# Exploring a minibinder's interface with a bacterial lipocalin

The target is a lipocalin family protein from Salinimicrobium. The site consists mostly of β-strands and neighboring loops, mixing aromatic, aliphatic and acidic side chains.

Target sequence: MRALKIMLFLTALVSFVSCSKEENDPELETEMLLGEWHLEEFNYSGTNVYSAGNETASVSYTGEAVEIDFETVFLKDGTYITVGTYTIILTSTAEGETAVEEFTYSDINTTGTYSIEDNKITTTHEQEYPGQEMIAEISEGVIKELTPNRLILTYEYSGTTEVWGMEVEVNTNVIQIFSR

Starting minibinder, 69 residues: MPKKLTLKEAIKKALKKSKEEPYTFPGYKPPRPPIFPGFDRFLTDRYDEESGKFKLYLVIDGEYYEIEV

Folding the sequences together gives this model.
Amino acid sequence: MRALKIMLFLTALVSFVSCSKEENDPELETEMLLGEWHLEEFNYSGTNVYSAGNETASVSYTGEAVEIDFETVFLKDGTYITVGTYTIILTSTAEGETAVEEFTYSDINTTGTYSIEDNKITTTHEQEYPGQEMIAEISEGVIKELTPNRLILTYEYSGTTEVWGMEVEVNTNVIQIFSR
Amino acid sequence: MPKKLTLKEAIKKALKKSKEEPYTFPGYKPPRPPIFPGFDRFLTDRYDEESGKFKLYLVIDGEYYEIEV
Repeated sequence: MRALKIMLFLTALVSFVSCSKEENDPELETEMLLGEWHLEEFNYSGTNVYSAGNETASVSYTGEAVEIDFETVFLKDGTYITVGTYTIILTSTAEGETAVEEFTYSDINTTGTYSIEDNKITTTHEQEYPGQEMIAEISEGVIKELTPNRLILTYEYSGTTEVWGMEVEVNTNVIQIFSR
Repeated sequence: MPKKLTLKEAIKKALKKSKEEPYTFPGYKPPRPPIFPGFDRFLTDRYDEESGKFKLYLVIDGEYYEIEV
């Protein structure tokens, strides 16, 4: 449902005045981003605050990717492709309990769109499930480093979503480190 | 009478179960890295004819626990 509003937001980005940067070629970072990037590190941490009626409960977590065989390809047409596999080791703490769990994501093959303004990268991610509506998500990240062979992206997600009718406030920080 | 849990009790119960039975997502393509599958994966809703509403449940080992609001 929110996906349609996301597309209009991307249209507004086209109206940005490109001269806000130095006289350098503003497309240099975009050209350097193009091509294949191998994921080396992927870590996140955050909290979820669930609300049901008048009760709330908080969960804190950290995730670390291991056994990474995962690539992202940025294309000139403003799309990107992700392919591969990784395992998340998730450590969660809530209500006096701590659990360490492994979640393996295999056969990943997804596409999305991206746009860049200065050192900020905006991506969309569309996912399809059997019998479910296509969901599009927007991520706003920061290019912390971009060289010919190293790319560091960080994302800060803060928002409210719904899980089975419960309101969930999410605050998550992500770092991804790529090489080629 | 259905078994009932508060939200905090449901989360605690789910985390204890996750510690006992770690889960792997074989062959399934998730939308993104899970934020907290140690709780969210045990949730479902069911239509309750008596109230005319969907109710939220924690499901562990085939047992349904209603999460109270």

All structures and outcomes here come from computational prediction, not measurement. Each variant is compared with its parent, the best design so far. Substitutions are always in the binder, and residues on the other side are marked as the target's.

## 1. Pro30→Ile + Leu43→Ser

Q: Loop residue Pro30 grazes target Tyr105 and Gln127, while Leu43, in strand 2, rests on target Trp164. What consequence does Pro30→Ile + Leu43→Ser have for predicted binding?

A: Essentially none, so the parent stays. Ile30 meets target His125 and Gln127, while Ser43 hardly reaches the tryptophan. A gain and a loss may cancel, or neither may matter much.

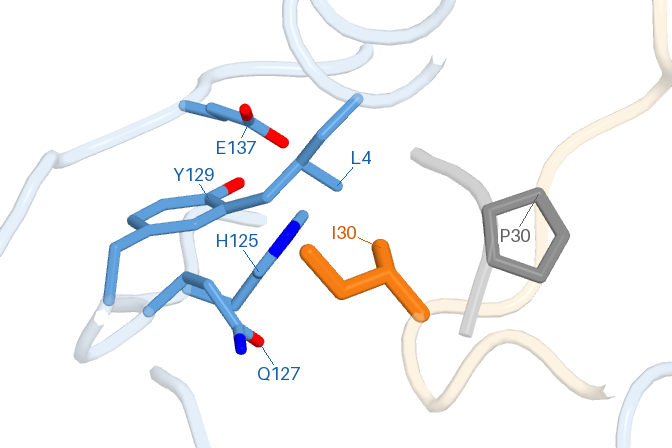
Pro30→Ile, overlaid in the new pose, with the old side chain gray, the new one orange, and target residues including His125, Gln127 and Tyr129 blue. The close-ups each come from a single predicted structure, whose polar contacts are dashed; some don't hold up in repeat predictions, and the text doesn't count them.

## 2. Ile35→Val

Q: Loop residue Ile35 brushes target Asn48, Tyr61 and Leu90. Is the Ile35→Val variant expected to keep, gain or lose binding?

A: It is likely to keep it, and the parent stays. Val35 settles against target Tyr61. Both side chains are branched and hydrophobic, so the missing carbon probably matters little.

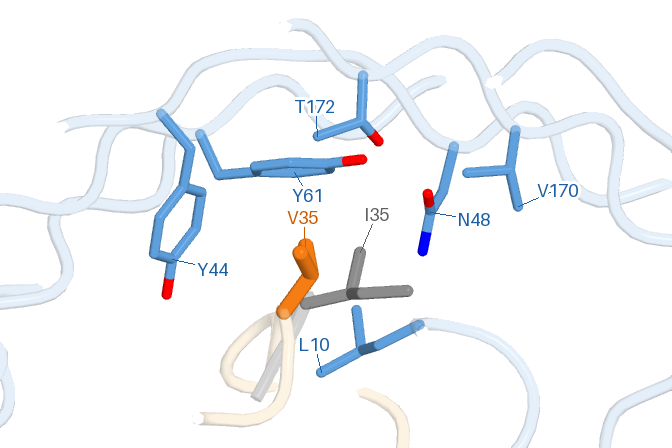
Ile35→Val with target Tyr44, Asn48, Tyr61 and Val170.

## 3. Glu68→Phe

Q: Glu68, in the binder's tail, lightly contacts target Ala52. Should we expect Glu68→Phe to leave binding intact, or change it?

A: Binding is predicted to stay intact, and the parent is retained. Phe68 only skims target Glu55, apparently too far out to bury its ring.

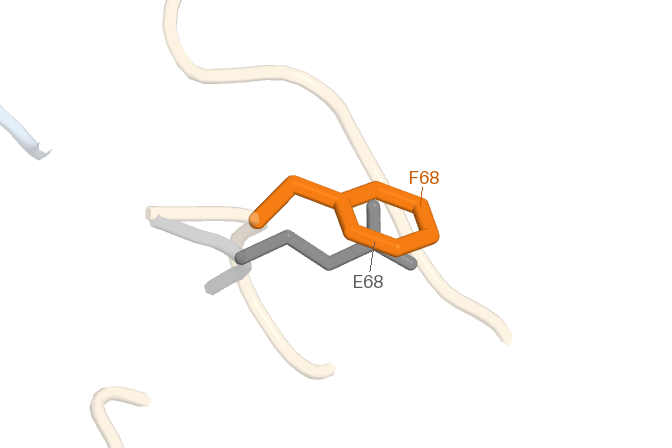
Glu68→Phe, with no target residue close enough to draw.

## 4. Tyr28→Glu + Asp40→Thr

Q: In the long loop, Tyr28 grazes target Ser106, while Asp40 lies against target Tyr50 and Val163, hydrogen-bonding to the former. What does Tyr28→Glu + Asp40→Thr do to predicted affinity?

A: It raises it, and this variant becomes the parent. Glu28 has no lasting contact, and Thr40 keeps only target Val163. Nearby, binder Pro34 and Phe36 gain contacts with target Ile88 and Val163, respectively, and the backbone of Ile35 bonds to target Asn48. The loop may sit better, though neither substitution can be credited alone.

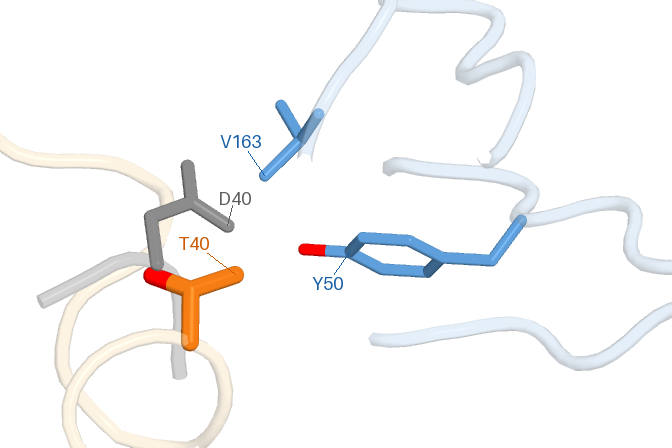
Asp40→Thr with target Tyr50 and Val163.

## 5. Phe25→Leu + Phe39→Val

Q: Phe25, in strand 1, pairs its backbone with target Glu102 and Thr104 and leans on target Phe103. Loop residue Phe39 contacts target Tyr50 and Met166. Might Phe25→Leu + Phe39→Val be expected to bind more poorly?

A: Yes, poorer binding is expected, so the parent stays. Neither replacement holds a steady contact, and binder Tyr23 and Gly27 also lose their backbone pairing. Smaller side chains probably cannot replace the rings against this aromatic surface, although either substitution could be responsible.

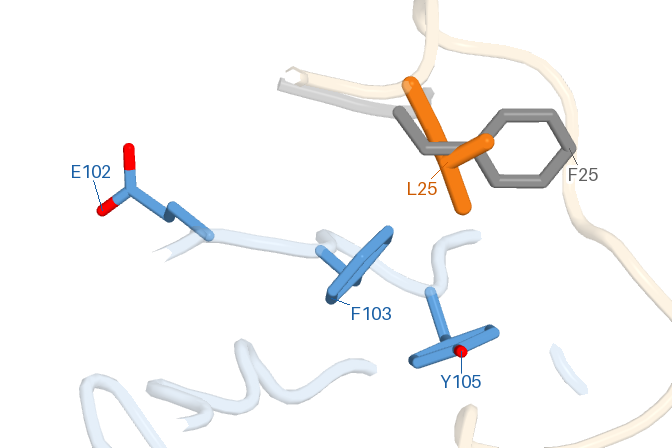
Phe25→Leu with target Glu102, Phe103 and Tyr105.

## 6. Leu7→Ala + Asp45→Glu

Q: Helix residue Leu7 nestles among target Tyr50, Glu55, Thr56 and Ala57, with a backbone hydrogen bond to that glutamate. Asp45, in strand 2, touches target Trp164. What consequence does Leu7→Ala + Asp45→Glu have for binding?

A: Predicted binding becomes weaker, and the variant is dropped. Glu45 still touches the tryptophan, but Ala7 makes only glancing contacts. Lost hydrophobic bulk at position 7 is the likelier cause, though it is not isolated.

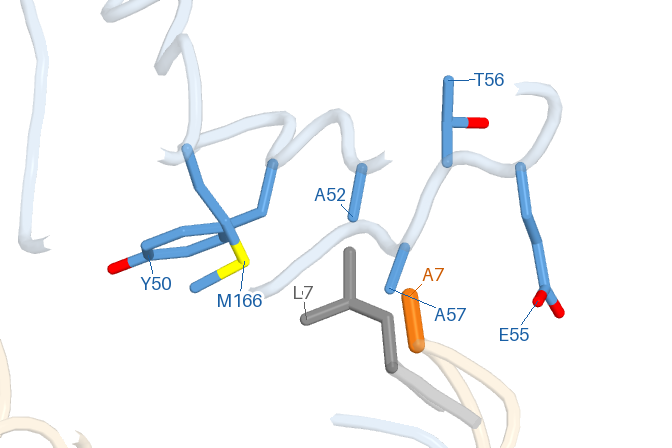
Leu7→Ala with target Tyr50, Glu55, Thr56 and Ala57.

## 7. Lys8→Arg + Leu15→Trp

Q: On the helix, Lys8 contacts target Glu95 and makes a backbone hydrogen bond to target Glu55. Leu15 covers target Thr93, Ala94 and Glu97. Is Lys8→Arg + Leu15→Trp expected to keep, gain or lose binding?

A: It is likely to lose a great deal, so the parent stays. Arg8 forms a salt bridge with target Glu95 and Trp15 spreads over more surface, but binder Ile11 loses target Val59 and binder Lys16 loses target Glu97. The larger side chains may prop the helix out of position.

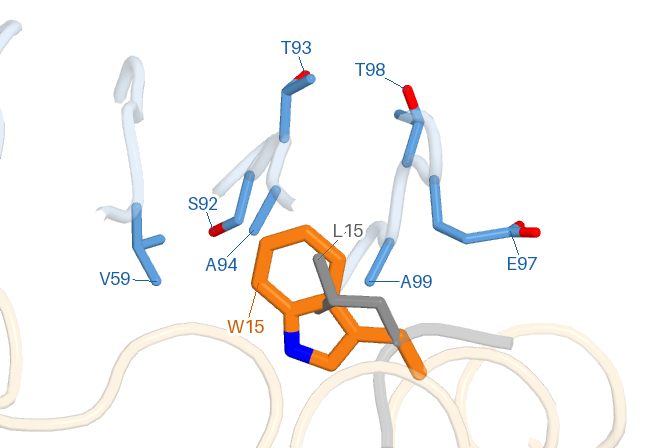
Leu15→Trp with target Val59, Thr93, Ala94 and Glu97.

## 8. Tyr23→His + Ile35→Val

Q: Tyr23, in strand 1, pairs its backbone with target Glu102. Ile35 now contacts target Tyr61 and Val170, and its backbone bonds to target Asn48. Should we expect Tyr23→His + Ile35→Val to leave binding intact, or change it?

A: Modelled binding stays intact, and the parent remains. His23 keeps the pairing and touches target Phe103, while Val35 has no stable contact. Backbone pairing plausibly tolerates different side chains at position 23.

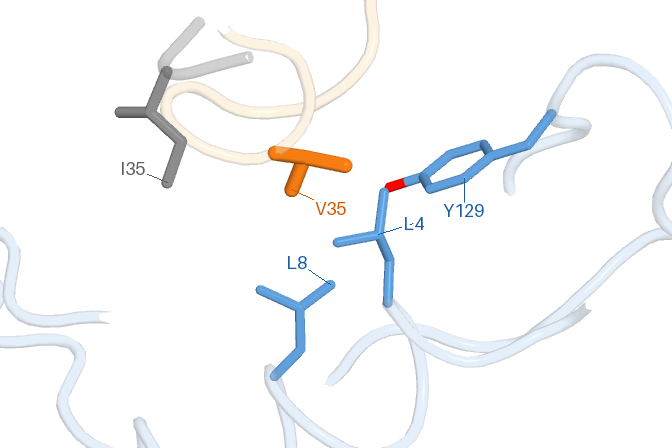
Ile35→Val, overlaid in the new pose, with target Leu4, Leu8 and Tyr129.

## 9. Phe54→Met

Q: Phe54, in strand 3, lies against target Arg2. What does Phe54→Met do to affinity?

A: Nothing meaningful; predicted affinity holds steady, and the parent stays. Met54 lets go of the target, suggesting that this contact near the target's N-terminus contributes little.

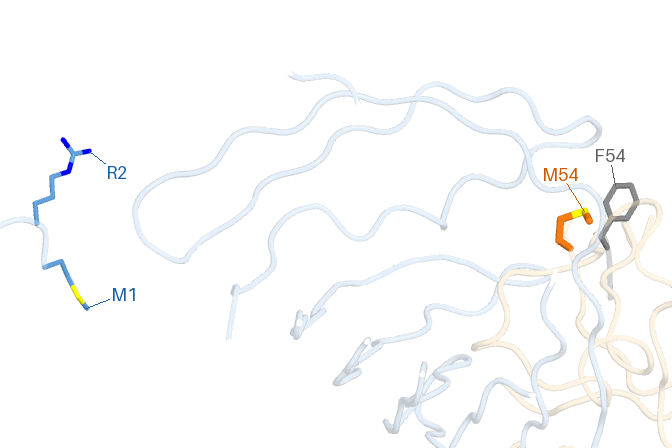
Phe54→Met with target Met1 and Arg2.

## 10. Ile11→Lys

Q: Helix residue Ile11 sits against target Val59. Might the Ile11→Lys variant be expected to bind more poorly?

A: Yes, far poorer binding is expected, and the variant is discarded. It cannot be placed reliably on the target, so its contacts are unknown. A likely reason is the cost of burying a charge in a hydrophobic contact.

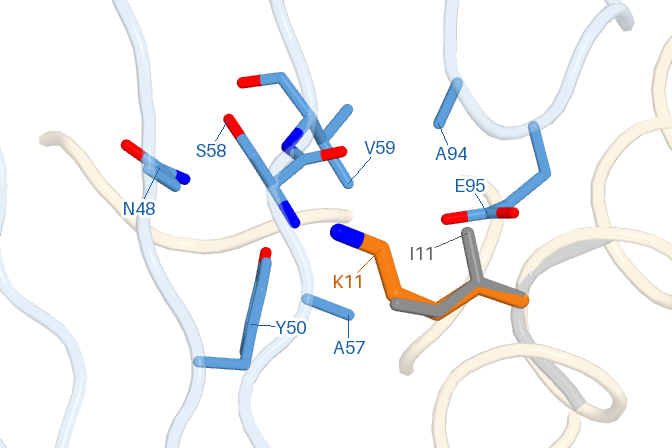
Ile11→Lys, overlaid on the parent's pose, with target Tyr50, Ala57, Val59 and Ala94.

## 11. Pro31→Arg

Q: Loop residue Pro31 tucks against target Tyr86, Tyr105 and Ile108. What consequence does Pro31→Arg have for binding?

A: Computed binding is about unchanged, so the parent stays. Arg31 finds no steady partner, and some backbone pairing along binder strand 1 disappears. The contacts do not explain why this costs so little.

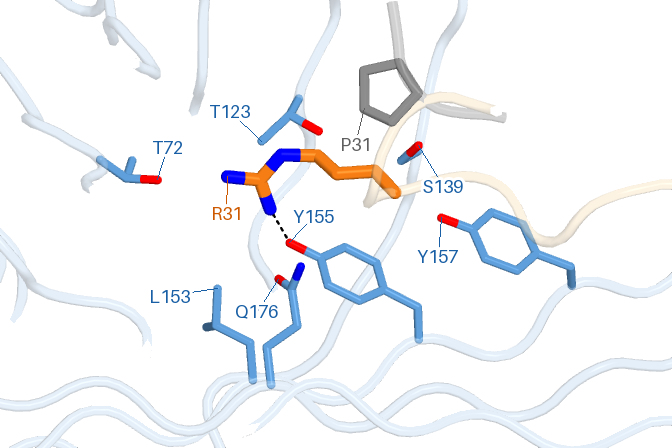
Pro31→Arg, overlaid in the new pose, with target residues including Thr123, Tyr155 and Tyr157.

## 12. Thr40→Glu

Q: Loop residue Thr40 touches target Val163. Is Thr40→Glu expected to keep, gain or lose binding?

A: It is likely to gain binding, and it becomes the parent. Glu40 has no persistent target contact. Elsewhere, binder Leu7 reaches target Met166, and binder Ile11 and Lys12 make new contacts with target Glu95, while other contacts vanish. Any benefit seems indirect. Since glutamate restores the original negative charge, charge removal here is an unlikely explanation for variant 4.

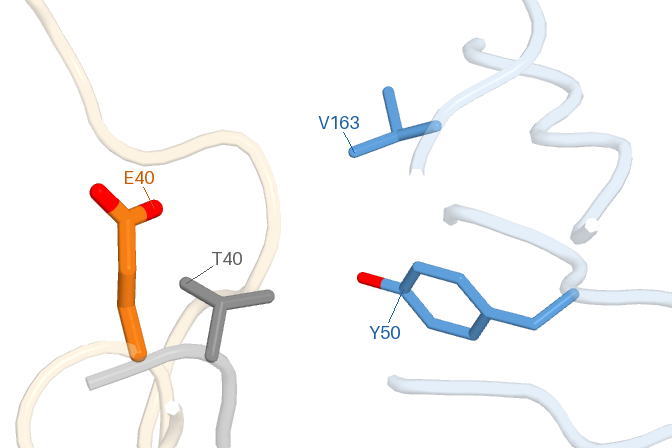
Thr40→Glu with target Tyr50 and Val163.

## 13. Tyr23→Lys + Asp45→Phe

Q: Tyr23 now only brushes target Val100, Glu101 and Glu102. Asp45 rests against target Trp164 and hydrogen-bonds to it. Should we expect Tyr23→Lys + Asp45→Phe to leave binding intact, or change it?

A: The predicted change is for the better, making this the parent. Lys23 pairs its backbone with target Glu102, Phe45 lies on the tryptophan, and binder Lys29 gains a hydrogen bond to target Ser106. Lysine may suit the acidic strand, and phenylalanine the broad indole ring, but their contributions cannot be separated.

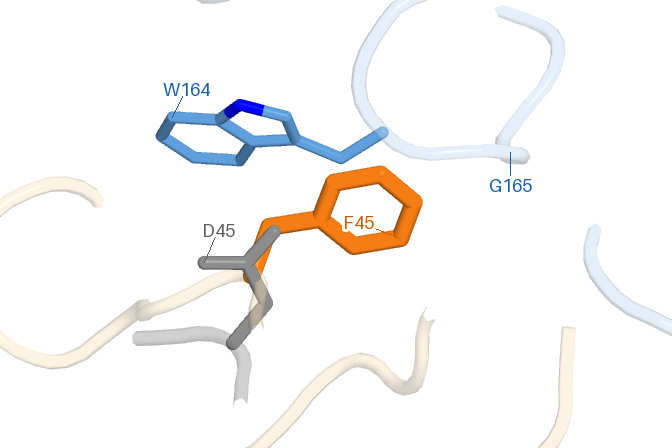
Asp45→Phe with target Trp164 and Gly165.

## 14. Phe36→Tyr + Leu43→Phe

Q: Loop residue Phe36 sits among target Tyr50, Val163, Trp164, Met166 and Val168, and Leu43 touches the same tryptophan. What does Phe36→Tyr + Leu43→Phe do to affinity?

A: It lowers predicted affinity sharply, so the parent stays. The pose shifts: Tyr36 leaves the cluster for target Ile6, while Phe43 contacts target Trp164 and Met166. This largely nonpolar patch may reject the added hydroxyl, or the extra ring may crowd it.

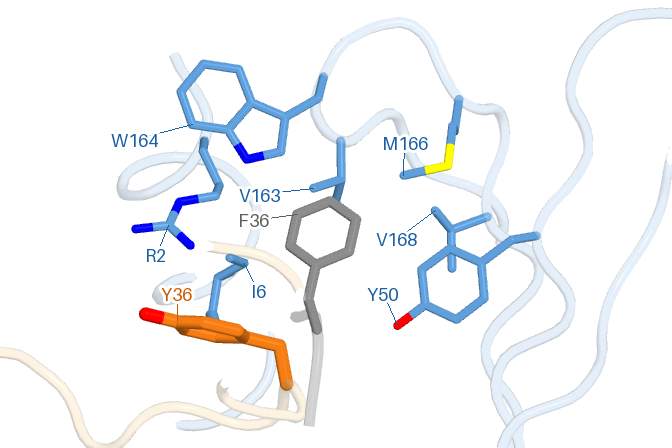
Phe36→Tyr with target Ile6, Tyr50, Val163, Trp164, Met166 and Val168.

## 15. Lys29→Tyr

Q: Loop residue Lys29 hydrogen-bonds to the backbone of target Ser106. Might Lys29→Tyr be expected to bind more poorly?

A: Yes, much poorer binding is expected, and the parent is retained. Tyr29 leans on target Tyr105, the binder shifts, and its Phe25 and Gly27 lose backbone bonds to target Glu102 and Thr104, respectively. Accommodating the ring may pull the paired strands apart.

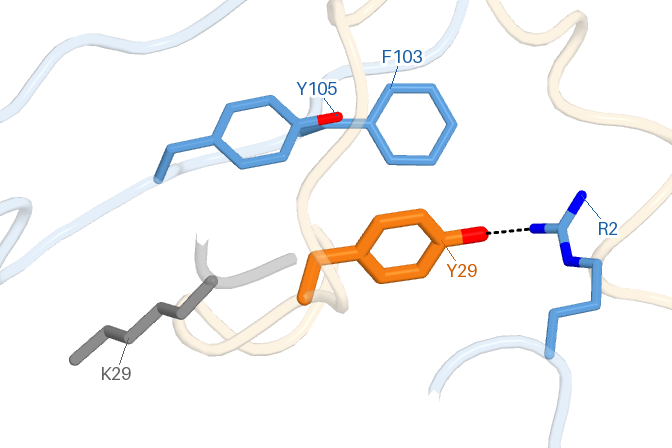
Lys29→Tyr, overlaid in the new pose, with target Arg2, Phe103 and Tyr105.

## What this target wants from a binder

The best design overall is variant 13, carrying Tyr23→Lys + Tyr28→Glu + Asp40→Glu + Asp45→Phe relative to the start. It is predicted to bind far better than the starting design, with a confidently modelled interface.

Final sequence: MPKKLTLKEAIKKALKKSKEEPKTFPGEKPPRPPIFPGFERFLTFRYDEESGKFKLYLVIDGEYYEIEV

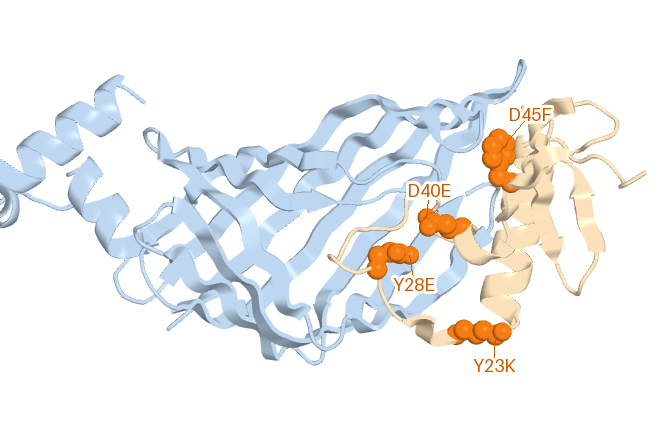
The final complex, with the target pale blue, the binder pale orange, and side chains that differ from the start as orange spheres.

The predictions favor a binder helix with medium-sized aliphatic side chains: Leu7 beside target Tyr50 and Ala57, Ile11 on target Val59, and Leu15 over target Thr93 and Ala94. They also favor a strand that pairs with target Glu102 and Thr104, with binder Phe25 against target Phe103 and binder Lys29 bonding to the target backbone just beyond.

Aromatic residues appear to suit the patch around target Tyr50 and Trp164, which binder Phe36, Phe39 and Phe45 cover. Their support comes from paired substitutions, as does that for binder Leu7, Leu15, Lys23 and Phe25. Glutamate is favored over threonine at binder position 40 despite lacking a steady contact, while positions 31, 35, 54 and 68 tolerate the replacements tried.

The predictions argue most directly against lysine at binder position 11 and tyrosine at 29. They also suggest caution about shrinking the hydrophobic anchors, enlarging residues on the helix face, or adding a hydroxyl at 36. A side chain that touches more of the target can still accompany weaker predicted binding if its neighbors lose their hold.